Fitting a minibinder to a site of aromatic rings and positive charges

How does a small protein hold on to a surface that is both greasy and charged? Our site mixes tryptophans, which offer broad rings for packing, with arginines and lysines, whose charged ends are comfortable in water. A binder has to cover the rings while leaving the polar groups with suitable partners.

The target is a ClbS/DfsB family four-helix bundle protein from Alphaproteobacteria, and its sequence is: MPATSKTELLAASEREFSKLQQLLDDLPAMLRLEKDADGISPKDIVGHRAHWIDLFLGWYRDGLAGRPVWFPAKGYKWNETPRYNADLRQRQSGLSWQSVRSLLDSNHAELLALIEGLDEEELYGGPMKGSNNKWTTGRWAEAAGPSHYRSATKYLRQRRTRFEEERDRRNSDVRGQSGVT

We start from this 65-residue minibinder: DDDFDLDAAAKEEGISESNRPDFDAAYKFVRKHYPEIKDPKELKISIVIYYGMNEIPIEYLLDDD

Every structure and binding effect here is predicted by computation, and none is measured in a laboratory. Each mutant is made from the running best, initially the starting design, and compared with it. All substitutions are in the binder.

We begin with Y51I, which is predicted to perform on a par with the running best. In the binder's third helix, Y51 rests against target P82, whereas isoleucine finds no lasting partner. A hydrogen bond from binder E13 to target N79 also goes. These contacts seem to contribute little, and we keep the starting design.

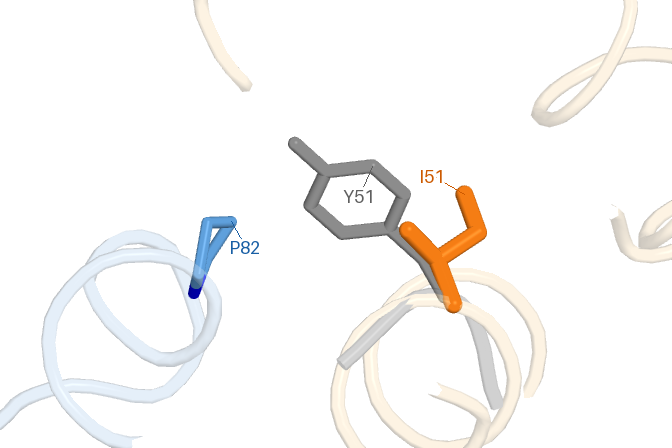
Y51I beside target P82, with the old side chain gray, the new one orange and target residues blue, as in all the close-ups. These views use one predicted model apiece and draw its polar contacts as dashes; the discussion ignores those that don't recur across predictions.

Once N54F is made, the binder is expected to grip more tightly than the running best. This third-helix asparagine only grazes target H48, R49, H148 and S151. Phenylalanine settles against target S147 and H148, and its backbone hydrogen-bonds to R49. The ring probably fills space that the small amide leaves open. We carry N54F forward.

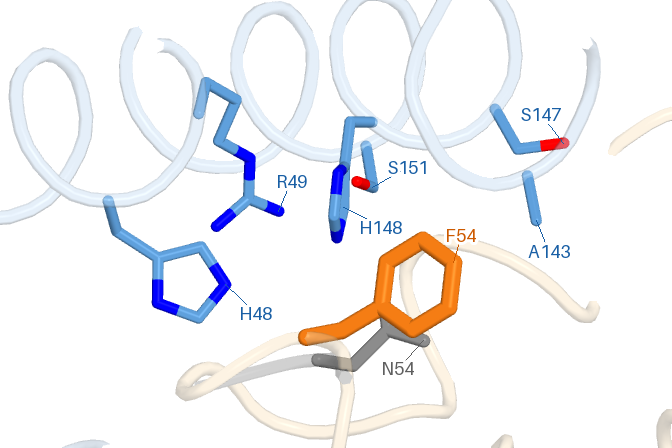
N54F among target H48, R49, S147, H148 and S151.

As for I45F+S46Y, the model has it binding far more loosely. Both positions lie in the third helix. Residue 45 trades target W78 for N133, while residue 46 keeps its contact and hydrogen bond with target W135 but loses its bond to R139. Binder E42 also lets go of target N133 and the K134 backbone. The larger rings may crowd this patch, though we cannot apportion the blame.

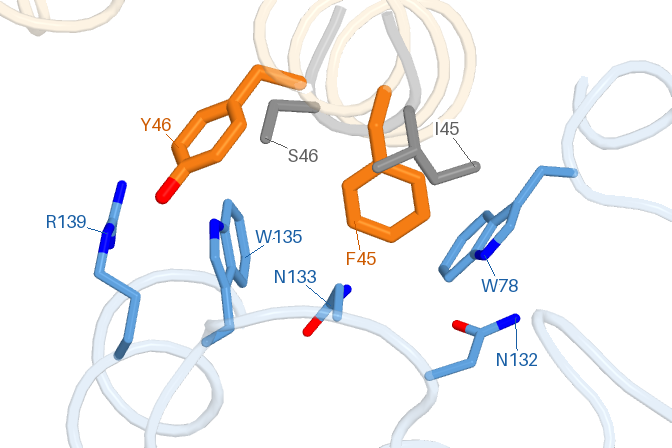
I45F+S46Y near target W78, N133, W135 and R139.

For the E13A+I45S variant, predicted affinity declines. In the first helix, alanine keeps the backbone hydrogen bond to target N79 but gives up the glutamate's side-chain contacts. Serine at 45 leaves target W78 and merely brushes N133. Binder E42 gains a salt bridge to target R139 while losing its hold on N133 and K134. Either shortened side chain could be responsible.

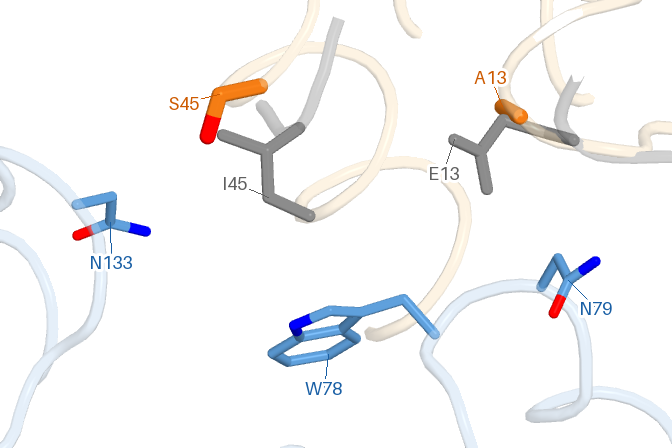
E13A+I45S with target W78, N79 and N133.

Carrying S46G, the modelled complex appears far less stable than the running best. Serine hydrogen-bonds to target W135 and R139; glycine has no side chain to do so and hardly reaches W135. Glycine also tends to destabilize helices, so the cost may come from both the missing polar group and a floppier backbone.

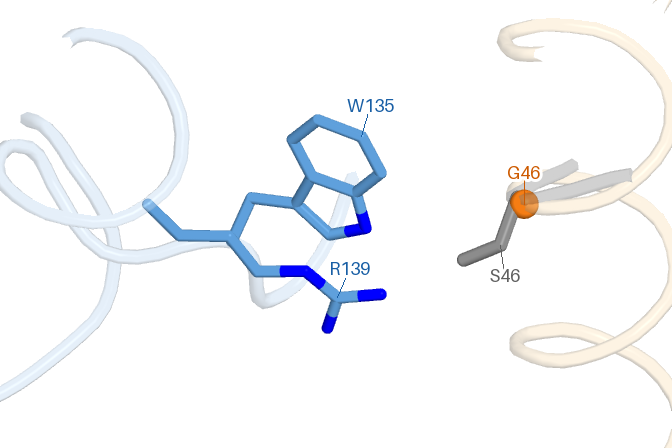
S46G next to target W135 and R139.

Against the target, the I49T form is predicted to perform far worse than the running best. I49, in the third helix, nestles among target W78, W135 and W140. Threonine still touches them and even adds a hydrogen bond to W78, although binder E13 and E42 lose hydrogen bonds elsewhere. A hydroxyl is plausibly a poor exchange for hydrocarbon in such aromatic surroundings.

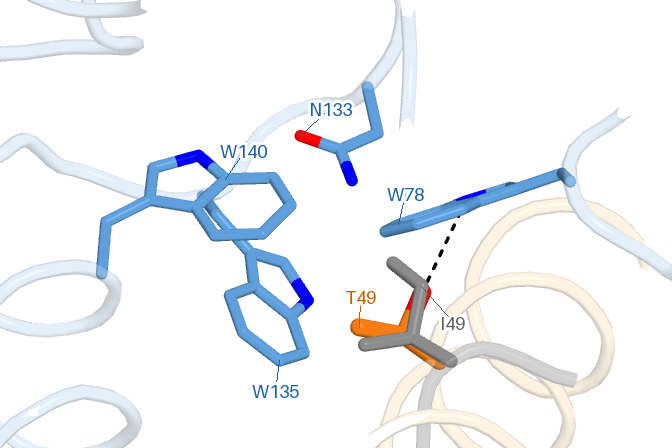
I49T among target W78, W135 and W140.

With E42Q in place, we expect a far looser grip. Glutamine at this third-helix position keeps the glutamate's contact with target K134 and the hydrogen bond to its backbone, losing only the touch on N133. That small change hardly explains the result. More likely the negative charge matters, with target K134 and R139 nearby.

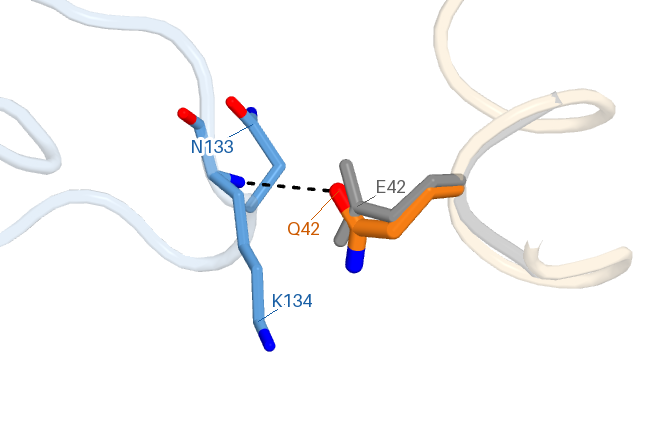
E42Q alongside target N133 and K134.

Now P57G, which is computed to bind the target more tightly. In the loop after the third helix, proline only skims target Y155, and glycine only skims R49 and S151. The notable changes lie elsewhere: binder Y50 gains a hydrogen bond to target R139 and F54 reaches S151, while some contacts with target W78, N79 and N133 lapse. A more flexible loop may let the binder seat itself better. P57G joins N54F in the running best.

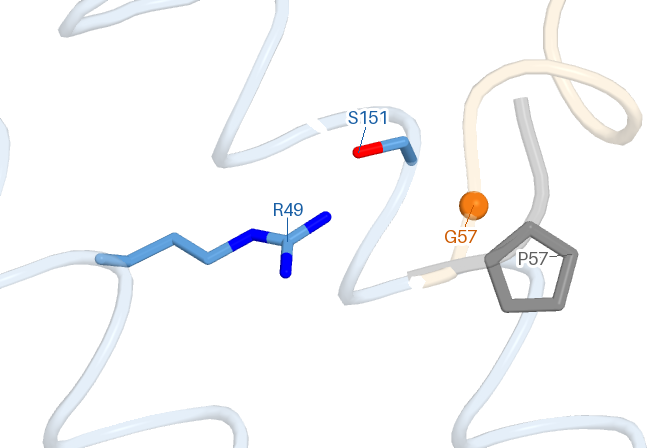
P57G near target R49 and S151, with the old binder laid onto the new pose.

For Y34E+Y60F, the computed affinity falls. In the loop after the second helix, Y34 lies against target P2 and R139; glutamate forms a salt bridge with R139 but abandons P2. In the fourth helix, F60 preserves the tyrosine's contacts with target K154, Y155 and Q158, except for the hydrogen bond to Q158. The new salt bridge apparently cannot offset the changes, whose separate costs are unknown.

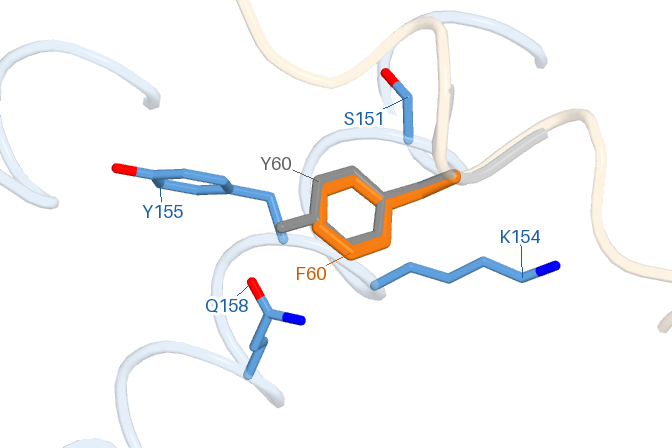
Y60F against target K154, Y155 and Q158.

With V48I, the predicted complex appears about as stable as the running best. This third-helix valine touches target W78, and the longer isoleucine reaches N79 too. Binder D64 also picks up salt bridges to target R150 and K154. The added contacts bring no clear benefit, so valine stays.

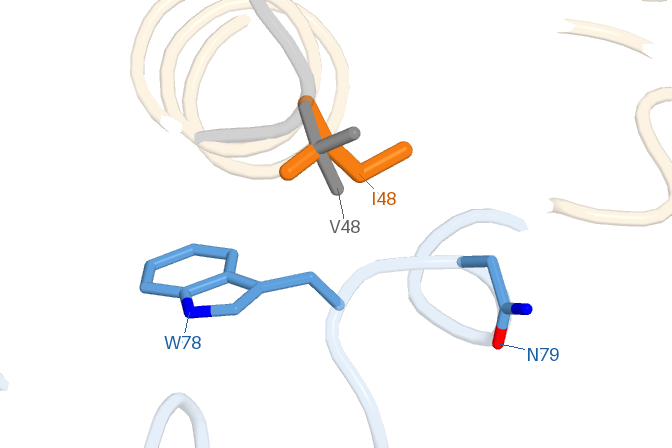
V48I beside target W78 and N79.

The L61I form performs worse than the running best in the prediction. From the fourth helix, leucine leans on target S147, R150 and S151, while isoleucine makes no consistent contact. Other contacts shuffle, and binder Y50 loses its hydrogen bond to target R139. Since these side chains are isomers, shape is the likely issue: isoleucine branches closer to the backbone.

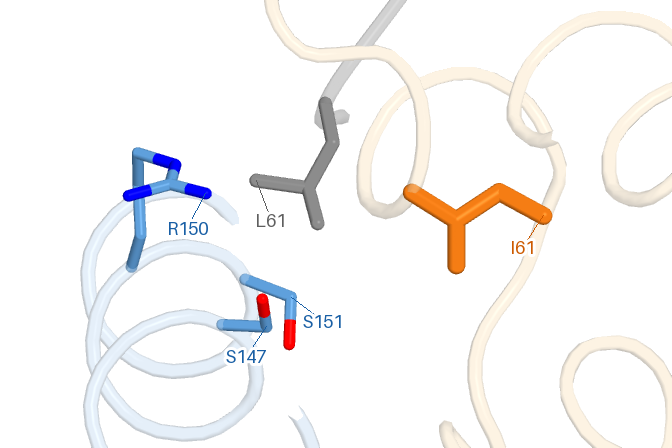
L61I facing target S147, R150 and S151.

Make I49V, and the binder is expected to hold the target more loosely. Valine still meets target W78, W135 and W140, but binder Y50 loses its bond to target R139 and binder L61 slips off target S147. With one carbon fewer, valine probably fills the space less well. Its penalty is milder than that of the similarly sized threonine, suggesting that both volume and nonpolar character count.

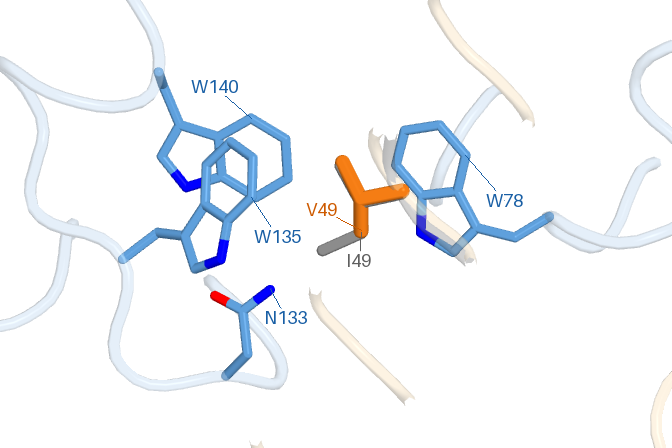
I49V surrounded by target W78, W135 and W140.

As for H33Y+S46D, it is predicted to bind more tightly. In the second helix, histidine touches target P2, and tyrosine extends that contact to M1. Aspartate at 46 retains the contact and hydrogen bond with target W135 and turns the hydrogen bond to R139 into a salt bridge. Binder E42 also forms a salt bridge with target K134. Broader packing and complementary charge could both help, and neither substitution is tested alone. We carry both forward.

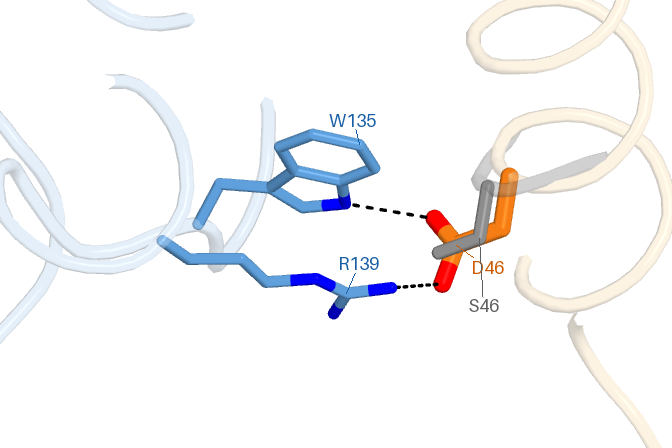
S46D with target W135 and R139.

For the I49Y variant, predicted affinity drops sharply. Isoleucine fits among target W78, W135 and W140, but with tyrosine the binder cannot be placed reliably, so there are no new contacts to read. The ring is presumably too bulky. Together with valine and threonine, this suggests a snug, nonpolar space.

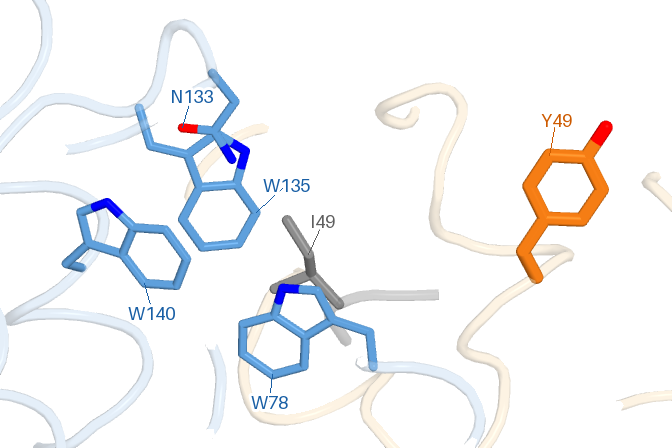
I49Y laid onto the earlier design's pose, among target W78, W135 and W140.

Carrying M53S, the complex appears far less stable in the model. From the third helix, methionine reaches in among target W52, W78, W140, A143, A144 and H148, while its backbone hydrogen-bonds to H48 and H148. The serine mutant yields no trustworthy binding arrangement. A short polar side chain would likely leave that largely hydrophobic pocket empty.

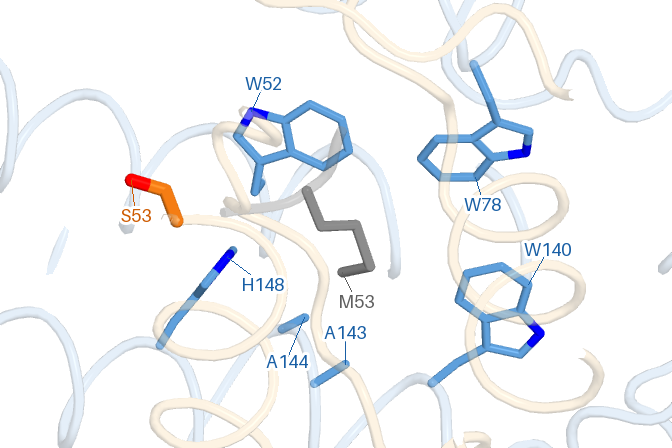
M53S laid onto the earlier design's pose, with target W52, W78, W140, A143, A144 and H148.

Against the target, Y50K is computed to fare far worse than the running best. This third-helix tyrosine lies against target W135 and hydrogen-bonds to R139. With lysine, the binder's position becomes uncertain. We can infer two problems: the aromatic surface is gone, and a positive charge arrives near an arginine.

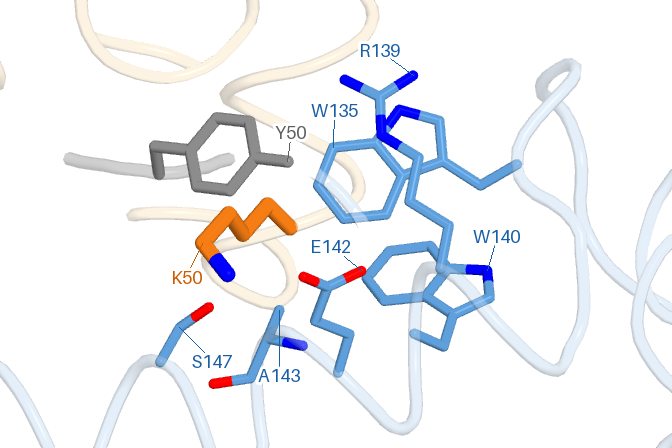
Y50K laid onto the earlier design's pose, near target W135, R139 and A143.

Once V48E+Y50Q is made, the expected grip is far looser. Binder V48 touches target W78 and N79, and Y50 engages target W135 and R139, but the mutant gives no dependable complex. Glutamate would bring charge to a nonpolar contact, and glutamine, like lysine, lacks the ring. Either could do the damage.

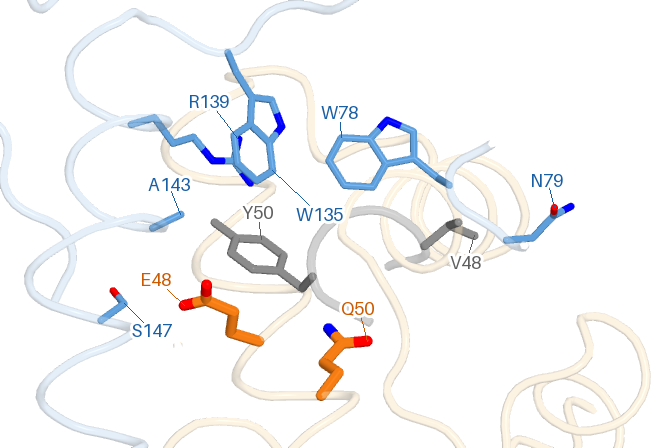
V48E+Y50Q laid onto the earlier design's pose, with target W78, N79, W135 and R139.

And E42R is predicted to bind far more loosely. Glutamate here forms a salt bridge with target K134; with arginine, no convincing placement emerges. Reversing the charge would turn attraction into repulsion. Since neutral glutamine is also very costly, the simplest reading is that this position needs a negative charge.

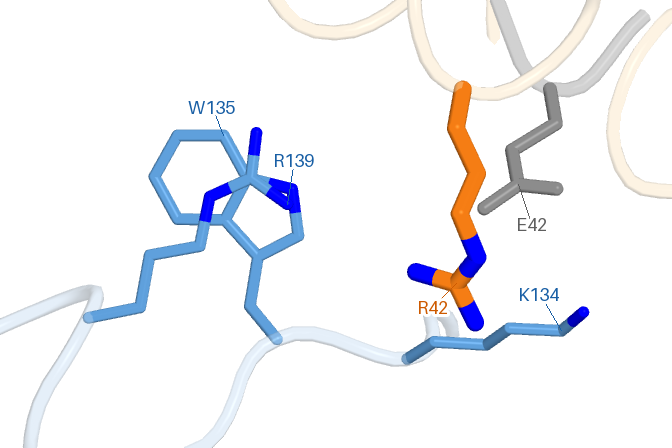
E42R laid onto the earlier design's pose, beside target K134, W135 and R139.

The overall best therefore carries H33Y+S46D+N54F+P57G. It is predicted to bind far better than the starting design, and its interface is modelled with confidence. Its sequence is: DDDFDLDAAAKEEGISESNRPDFDAAYKFVRKYYPEIKDPKELKIDIVIYYGMFEIGIEYLLDDD

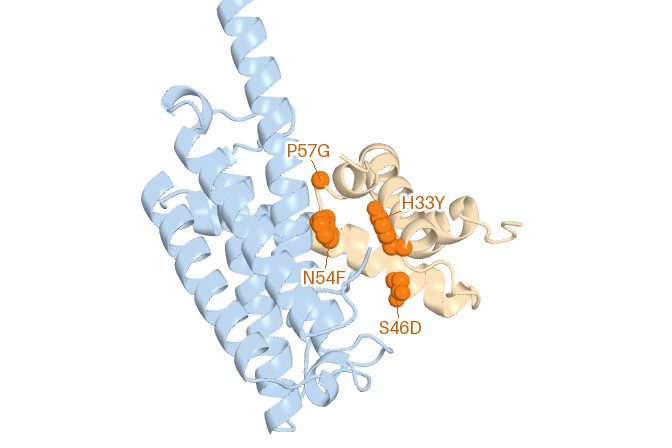
The final complex, with the target pale blue, the binder pale orange and side chains that differ from the start shown as orange spheres.

So what does this target want? The predictions favor an interface centered on the binder's third helix, with well-fitted hydrophobic side chains: isoleucine at 49 among the target's tryptophans, methionine at 53 in the neighboring pocket, and phenylalanine at 54 against target S147 and H148. They favor tyrosine at 50, offering a ring to target W135 and a hydroxyl to R139. Beside this core they favor negative charge: glutamate at 42 for target K134, and aspartate at 46 for target R139, although the aspartate's benefit is seen only together with tyrosine at 33.

Farther along the binder, the predictions prefer glycine to proline at 57 and leucine to isoleucine at 61, while isoleucine is tolerated at 48 and 51. They argue against shrinking, enlarging or adding polarity to residue 49, putting serine at 53 or lysine at 50, stripping the side chain from 46, and neutralizing or reversing the charge at 42. Throughout, an extra hydrogen bond or salt bridge is no guarantee of better predicted binding; the side chain also has to suit its surroundings in size, shape and polarity.